# Fitting a helical minibinder to RuvA

How do you cover a greasy patch that is bordered by charges of both signs? That is the problem at this site on RuvA, the Holliday junction branch migration protein, from an unclassified Spiroplasma. A binder has to bury hydrocarbon while accommodating the lysines and acids beside it.

The target sequence: MKRFIFLFHLINSKNRKGGISHGWIFLGIIKEFYENKIIFECNDHGYIIEGVNLQTLPLNIKVKIYVYFHQKPTYEQFFGFVSKPIKTFFIHLLNISNIGPKTALRLLNQLSLDSIKLAISKQDYKILQQCKGITHKIANNIINYFSNHIKLVSNLTTSQNEKSDLVFDTLLKLGFSSIVINNFLLRNINWDLEVEEIIALAIKEIKYGY

The starting design, a 77-residue minibinder: MNDDDDDEREEIIIILKIIFKFIVELKEEIAEYKKNGGGNSYELRRLKRILKVLIKLFYRLEKELDEKEEEEEEDDQ

Modelled complex:
Amino acid sequence: MKRFIFLFHLINSKNRKGGISHGWIFLGIIKEFYENKIIFECNDHGYIIEGVNLQTLPLNIKVKIYVYFHQKPTYEQFFGFVSKPIKTFFIHLLNISNIGPKTALRLLNQLSLDSIKLAISKQDYKILQQCKGITHKIANNIINYFSNHIKLVSNLTTSQNEKSDLVFDTLLKLGFSSIVINNFLLRNINWDLEVEEIIALAIKEIKYGY
Amino acid sequence: MNDDDDDEREEIIIILKIIFKFIVELKEEIAEYKKNGGGNSYELRRLKRILKVLIKLFYRLEKELDEKEEEEEEDDQ
């Protein structure tokens, strides 16, 4: 187990362009879902990956996921995310007192980033407590952490994330399922296009429910 | 005219009808939100942003339909 994970680190470091410090991006196939985990096939290796919104990804189609390898003396785990901002926020949550990976995943799977940002900006711990397992203490720790790190809150909002949210909301309003929309958003989209152009492309590419 | 071009034009027309229906429904939703004293600017702004995109999408697809009609006229000459 440790040797396999260690070798995986070395292999991905060798195959990376532009440097080894910029996180892991897995390009592979989801073979199986169970609970909030996936069996992910990448370069003839299988990985058990736990994460955020992974159930919205299609089976048996090549997909891109952002990966964080969490290593402790007693266990090692791959965590997967559909976007870089969600991965970055997860890593910051792990730096907060009383927040482990399970609590961070639960928060990100149950609340949108917009709801979490609202809770921080308004200092409203009750919004965070809508998530099962978030105590008053944990909610205050989250708010205090991000209030003391204002740059992290501003970095959670990018123009691409705002476009992606608007594309998602509009396609949902047009009657597409969240699964179909997320599958489209995983494709190689030109985000320099206007939102309506992206949606026009989406309608043509997913028109028959895929 | 070829069959692929006819299928694309028919698809755009169907999509335009669907988008128009949702534009009308969304305008009604926004009006009802305002009528009920919806001072919540976040949800109202979200709905207005979606409406703006749907209207732009409608005009974009209308333009695409017009361009396909112009291409067919040139081929018939």

All structures and binding effects here come from computation, not measurement. Each candidate is made from the working design, the best so far, and compared with it. Swapped residues are always the binder's, and residues numbered above 77 are always the target's.

## 1. Glu11Ile + Ile50Val + Glu64Asp

On the binder's first helix, Glu11 forms a salt bridge with the target's Lys207. On the second, Ile50 rests against Asp169, Thr170 and Lys173, and Glu64 pairs with Lys204. Following these swaps, the binder is predicted to bind more weakly.

The pose shifts. Val50 keeps the same neighbors, but Ile11 only grazes Tyr208 and the shorter Asp64 hardly reaches Lys204. The lost salt bridges are a plausible cost.

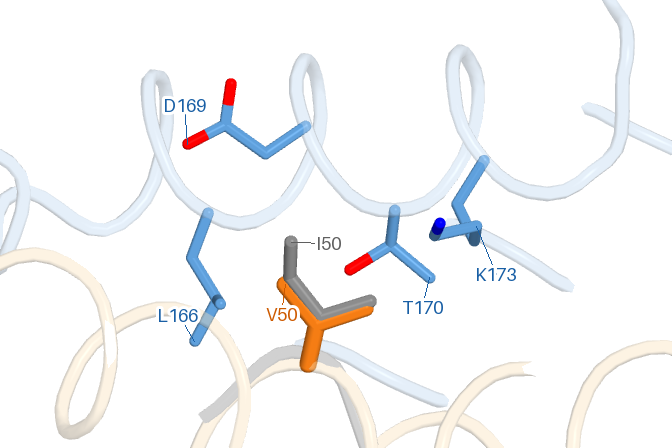
Ile50Val beside the target's Leu166, Asp169, Thr170 and Lys173, with the old side chain gray, the new one orange and target residues blue. Throughout, dashed lines are the polar contacts of just the one model drawn; only those that persist from model to model count as bonds in the text.

## 2. Glu11Asp + Phe22Trp + Val53Asp

Glu11 pairs with Lys207, Phe22 leans on Leu174, and Val53 nestles among Leu166, Thr170, Val195 and Glu196. In this variant, the predicted interaction is greatly weakened.

No reliable pose emerges. Asp53 is a suspect, since it would bury a charge among hydrocarbon next to another acid, but the other swaps may contribute.

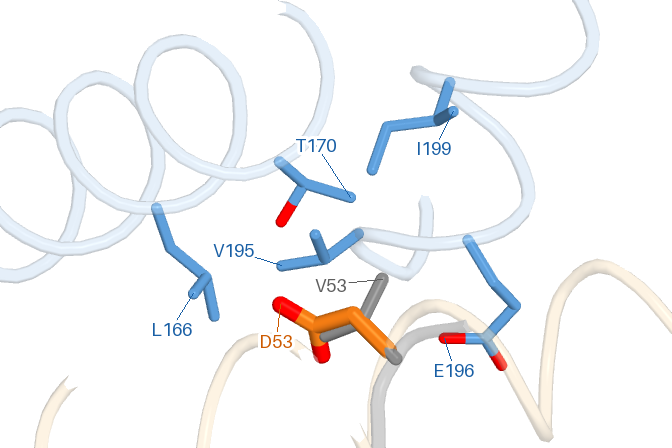
Val53Asp laid onto the earlier pose, near the target's Leu166, Thr170, Val195, Glu196 and Ile199.

## 3. Leu54Val + Leu57Glu + Glu64Arg

Leu54 covers Thr170 and Leu174, Leu57 lies against Glu196, Ile199 and Ala200, and Glu64 bridges to Lys204. If tested, this candidate is expected to finish far behind the working design.

The complex cannot be placed with confidence. Each swap could hurt: valine reaches less far, glutamate brings charge to a largely oily patch, and arginine would face a lysine.

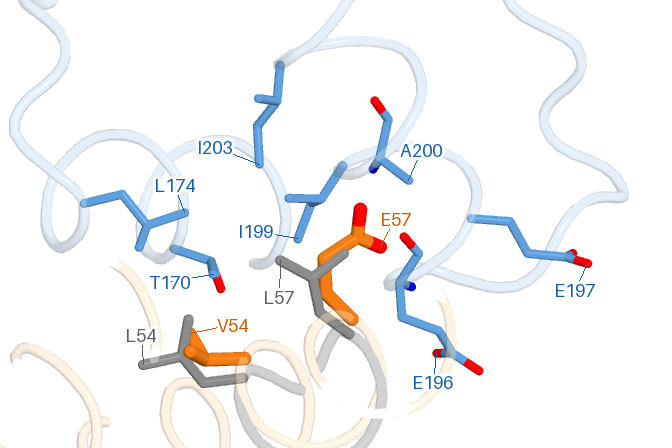
Leu57Glu and Leu54Val laid onto the earlier pose, with target residues including Thr170, Leu174, Glu196 and Ile199.

## 4. Ile15Val + Ile19Val + Glu29Lys

Ile15 contacts Ile203, Ile19 brushes Leu174, and Glu29 forms a salt bridge with Lys173. With these swaps, modelled binding is weaker.

Both valines keep the old contacts in a shifted pose, while Lys29 puts a positive charge near Lys173. Repulsion may contribute, as may the smaller side chains.

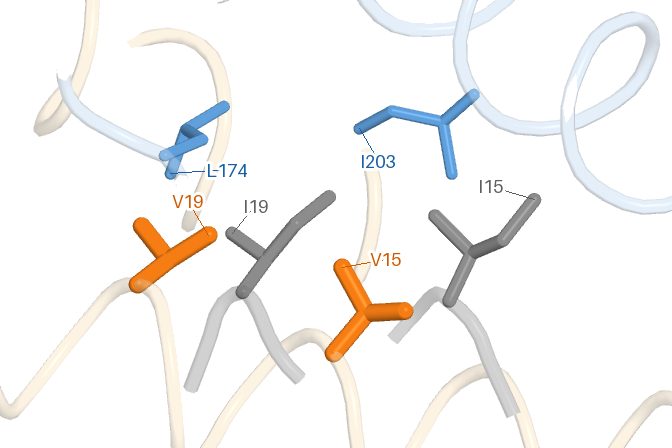
Ile15Val and Ile19Val with the target's Leu174 and Ile203.

## 5. Phe22Leu + Glu29Arg

Phe22 sits on Leu174, and Glu29 pairs with Lys173. The computed interaction is roughly preserved in this variant.

The binder shifts: Leu22 touches both Lys173 and Leu174, Glu11 gains Tyr208, and Ile50 loses Thr170. Arg29 sits near the like-charged Lys173, so either the new packing compensates or charge reversal alone does not explain candidate 4.

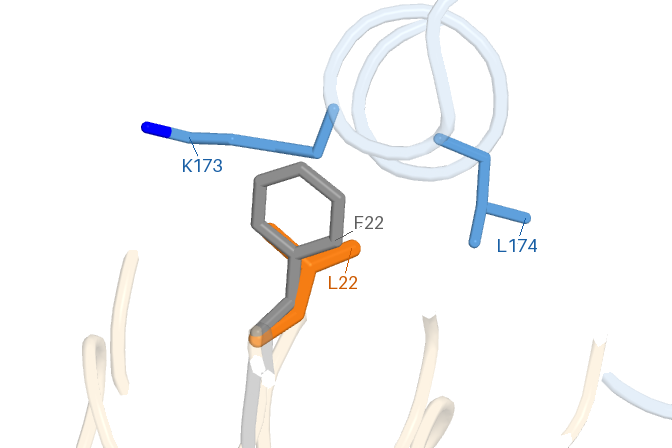
Phe22Leu beside the target's Lys173 and Leu174.

## 6. Phe22Val + Arg46Asp + Arg60Asp

Phe22 contacts Leu174, while Arg46 and Arg60 form salt bridges with Asp169 and Glu197, respectively. This candidate is predicted to trail the working design.

In the shifted pose, Val22 touches Lys173 and Leu174, Asp46 faces the like-charged Asp169, and Asp60 only skims Glu196. Bringing acids to an acidic surface probably outweighs the gains, a hydrogen bond from Glu11 to Tyr208 and a salt bridge from the binder's Arg49 to Glu162.

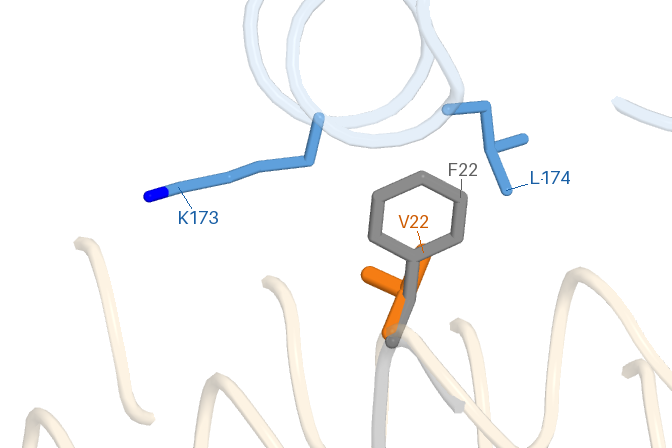
Phe22Val beside the target's Lys173 and Leu174.

## 7. Arg46Lys + Glu64Tyr

Arg46 pairs with Asp169, and Glu64 with Lys204. After these swaps, the binder is expected to bind about as strongly as before.

The pose moves, Lys46 touches Asp169 without a salt bridge, and Tyr64 finds no lasting partner. Neither ion pair appears essential.

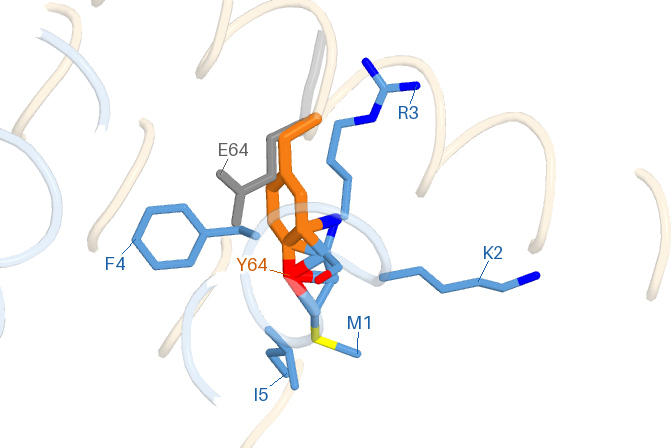
Glu64Tyr, drawn with the target's Met1, Lys2, Arg3, Phe4 and Ile5.

## 8. Ile50Leu + Glu64Gln

Ile50 fits against Asp169, Thr170 and Lys173, while Glu64 pairs with Lys204. In this variant, the modelled interaction is much weaker.

Leu50 now contacts Leu166 instead, and Gln64 scarcely meets Lys204. As the binder moves, Phe22 loses Leu174, Glu29 loses Lys173 and Val53 loses Glu196. Ile19 settles on Leu174, and the binder's Asn40 hydrogen-bonds to the target's backbone at Lys64 and Val82. Since candidate 7 tolerates losing Glu64, leucine's different branching is the likelier culprit.

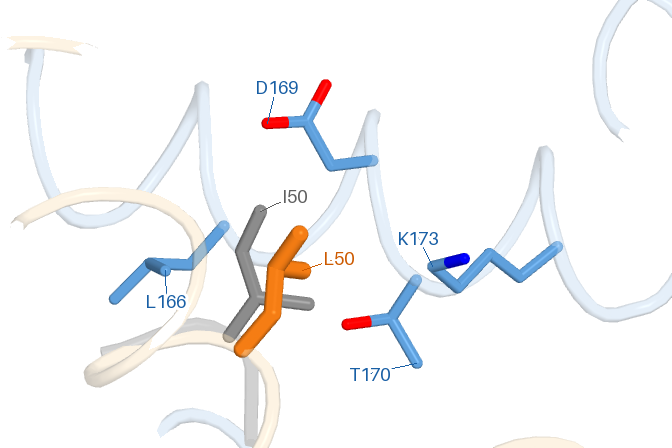
Ile50Leu with the target's Leu166, Asp169, Thr170 and Lys173.

## 9. Ile15Asp

Ile15 makes a hydrophobic contact with Ile203. If tested, the swap is predicted to come out ahead, and it joins the working design.

In a shifted pose, Asp15 forms a salt bridge with Lys207, and both hydrogen-bonds to and rests against Tyr208. Glu11 gives up Lys207 and moves onto Tyr208. A short acid apparently suits this spot because it can engage both polar side chains, which isoleucine and valine cannot.

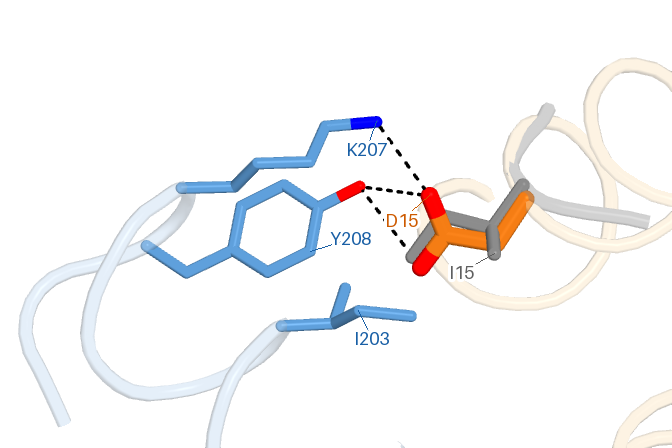
Ile15Asp with the target's Ile203, Lys207 and Tyr208.

## 10. Ile12Tyr

Ile12, on the first helix, has no persistent target contact. Following the swap, predicted binding is about as strong as before.

Tyr12 hydrogen-bonds to Lys204, perhaps gaining little over the water it replaces. The swap is not kept.

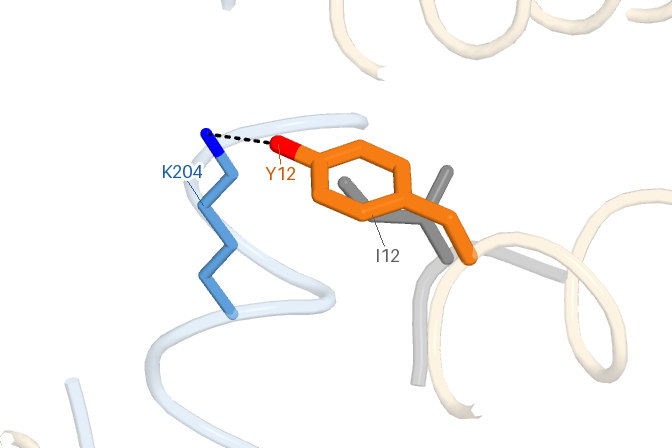
Ile12Tyr beside the target's Lys204.

## 11. Glu11Asn + Arg60Leu

Glu11 now rests on Tyr208. Arg60 lies along Glu196 and Glu197, forming a salt bridge with the latter. The computed interaction is strengthened in this variant, so both swaps carry forward.

Asn11 stays on Tyr208, and Leu60 still contacts both glutamates. Leucine may cover their hydrocarbon stems well enough to replace the salt bridge, and asparagine may ease repulsion with nearby Asp15. Their contributions cannot be separated.

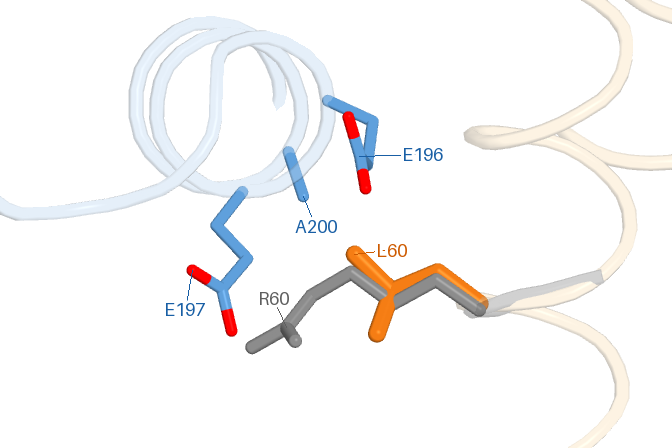
Arg60Leu with the target's Glu196, Glu197 and Ala200.

## 12. Asp4Ala + Lys56Arg

Asp4 has no regular target partner, and Lys56 lies against Glu196. This candidate is expected to finish about level with the working design, which stays unchanged.

The pose shifts, but Ala4 remains unengaged and Arg56 keeps Glu196. Either long, basic side chain seems to serve.

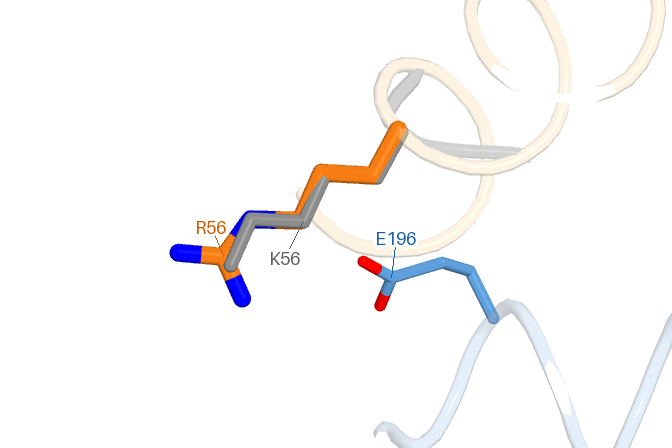
Lys56Arg beside the target's Glu196.

## 13. Lys52Thr

Lys52, on the second helix, makes no sustained contact with the target. After the swap, modelled binding is essentially the same.

Thr52 makes none either, which likely explains the indifference. The working design keeps lysine.

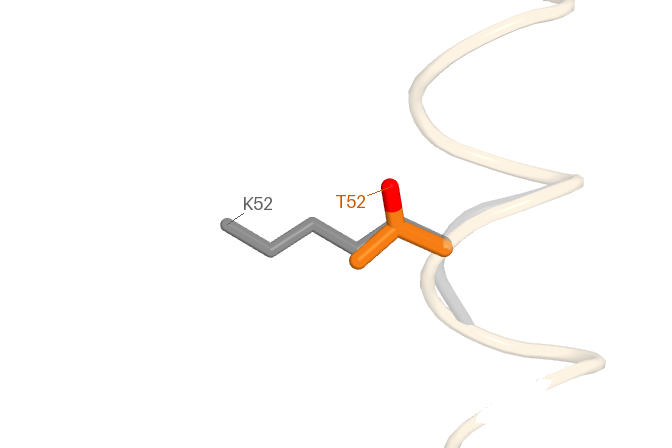
Lys52Thr, with no target residue close enough to draw.

## 14. Ile19Leu + Leu57His + Glu74Met

Ile19 grazes Leu174, Leu57 covers Glu196, Ile199 and Ala200, and Glu74 has no stable target contact. In this variant, the predicted interaction is sharply weakened.

Leu19 and Met74 behave like their predecessors. His57 keeps Ile199 and Ala200 but trades Glu196 for Ile203, and Asp15 loses its packing against Tyr208. A polar ring probably fits this oily patch poorly, echoing the candidate with Glu57, though neither swap is tried alone.

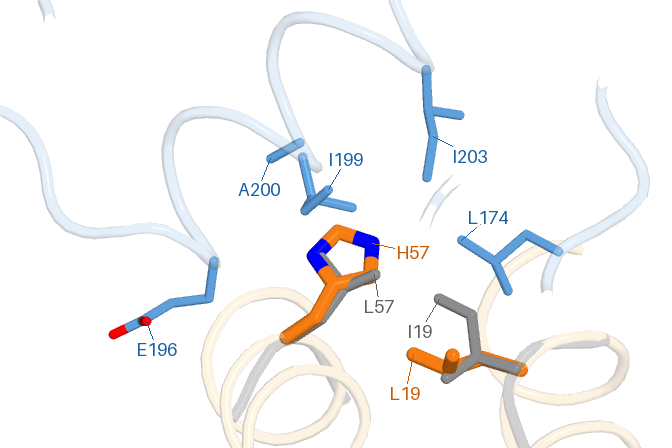
Leu57His and Ile19Leu with the target's Leu174, Glu196, Ile199, Ala200 and Ile203.

## 15. Phe22Thr + Tyr33Leu + Lys52Thr

Phe22 leans on Leu174, while Tyr33 and Lys52 lack steady target partners. This candidate is predicted to beat the working design, and all its swaps are kept.

With the pose shifted, Thr22 touches Lys173 and Leu174, and Leu33 reaches Ile61 in a target loop. Thr52 remains unengaged and makes little difference alone, so the gain likely comes from position 22, position 33 or both. Leucine and valine at 22 make the same contacts in candidates that do not improve, which makes Leu33's new hydrophobic contact an attractive but unproven explanation.

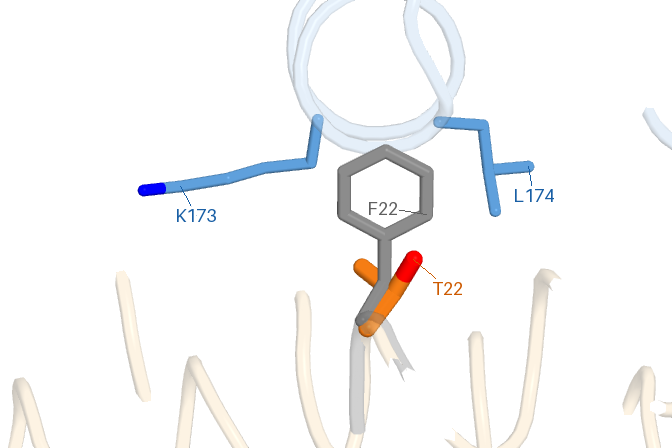
Phe22Thr beside the target's Lys173 and Leu174.

## What this target wants

Candidate 15 is the best overall, carrying Glu11Asn + Ile15Asp + Phe22Thr + Tyr33Leu + Lys52Thr + Arg60Leu. Its interface is confidently modelled, and it is predicted to bind far better than the starting design.

The final sequence: MNDDDDDERENIIIDLKIIFKTIVELKEEIAELKKNGGGNSYELRRLKRILTVLIKLFYLLEKELDEKEEEEEEDDQ

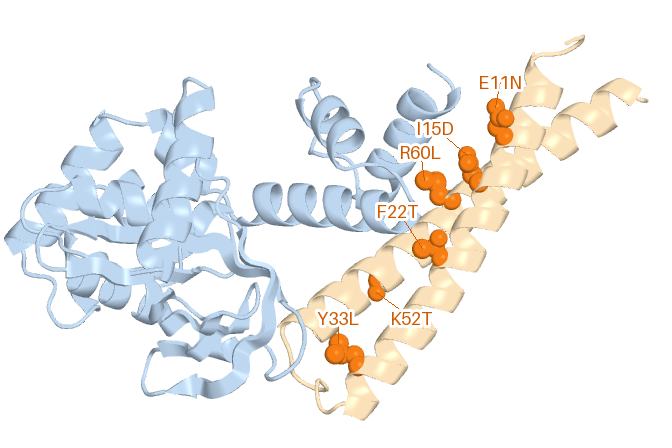
The final complex, with the target pale blue, the binder pale orange and side chains that differ from the start as orange spheres.

The predictions favor an aliphatic core on the binder's second helix: Ile50, Val53, Leu54 and Leu57, covering the target from Leu166 to Leu174 and from Val195 to Ala200. Leu60 extends that surface.

On the first helix, they favor Asp15 facing Lys207 and Tyr208, the only improvement traced to a single swap. The best design also has neutral Asn11 on Tyr208, small Thr22 against Lys173 and Leu174, and hydrophobic Leu33 on the target's Ile61. The salt bridges from binder positions 29, 46 and 64 remain but appear negotiable.

Judging from combined swaps, the things to avoid are charged or polar side chains at binder positions 53 and 57, leucine at 50, and acids at 46 and 60, where they face the target's own acids.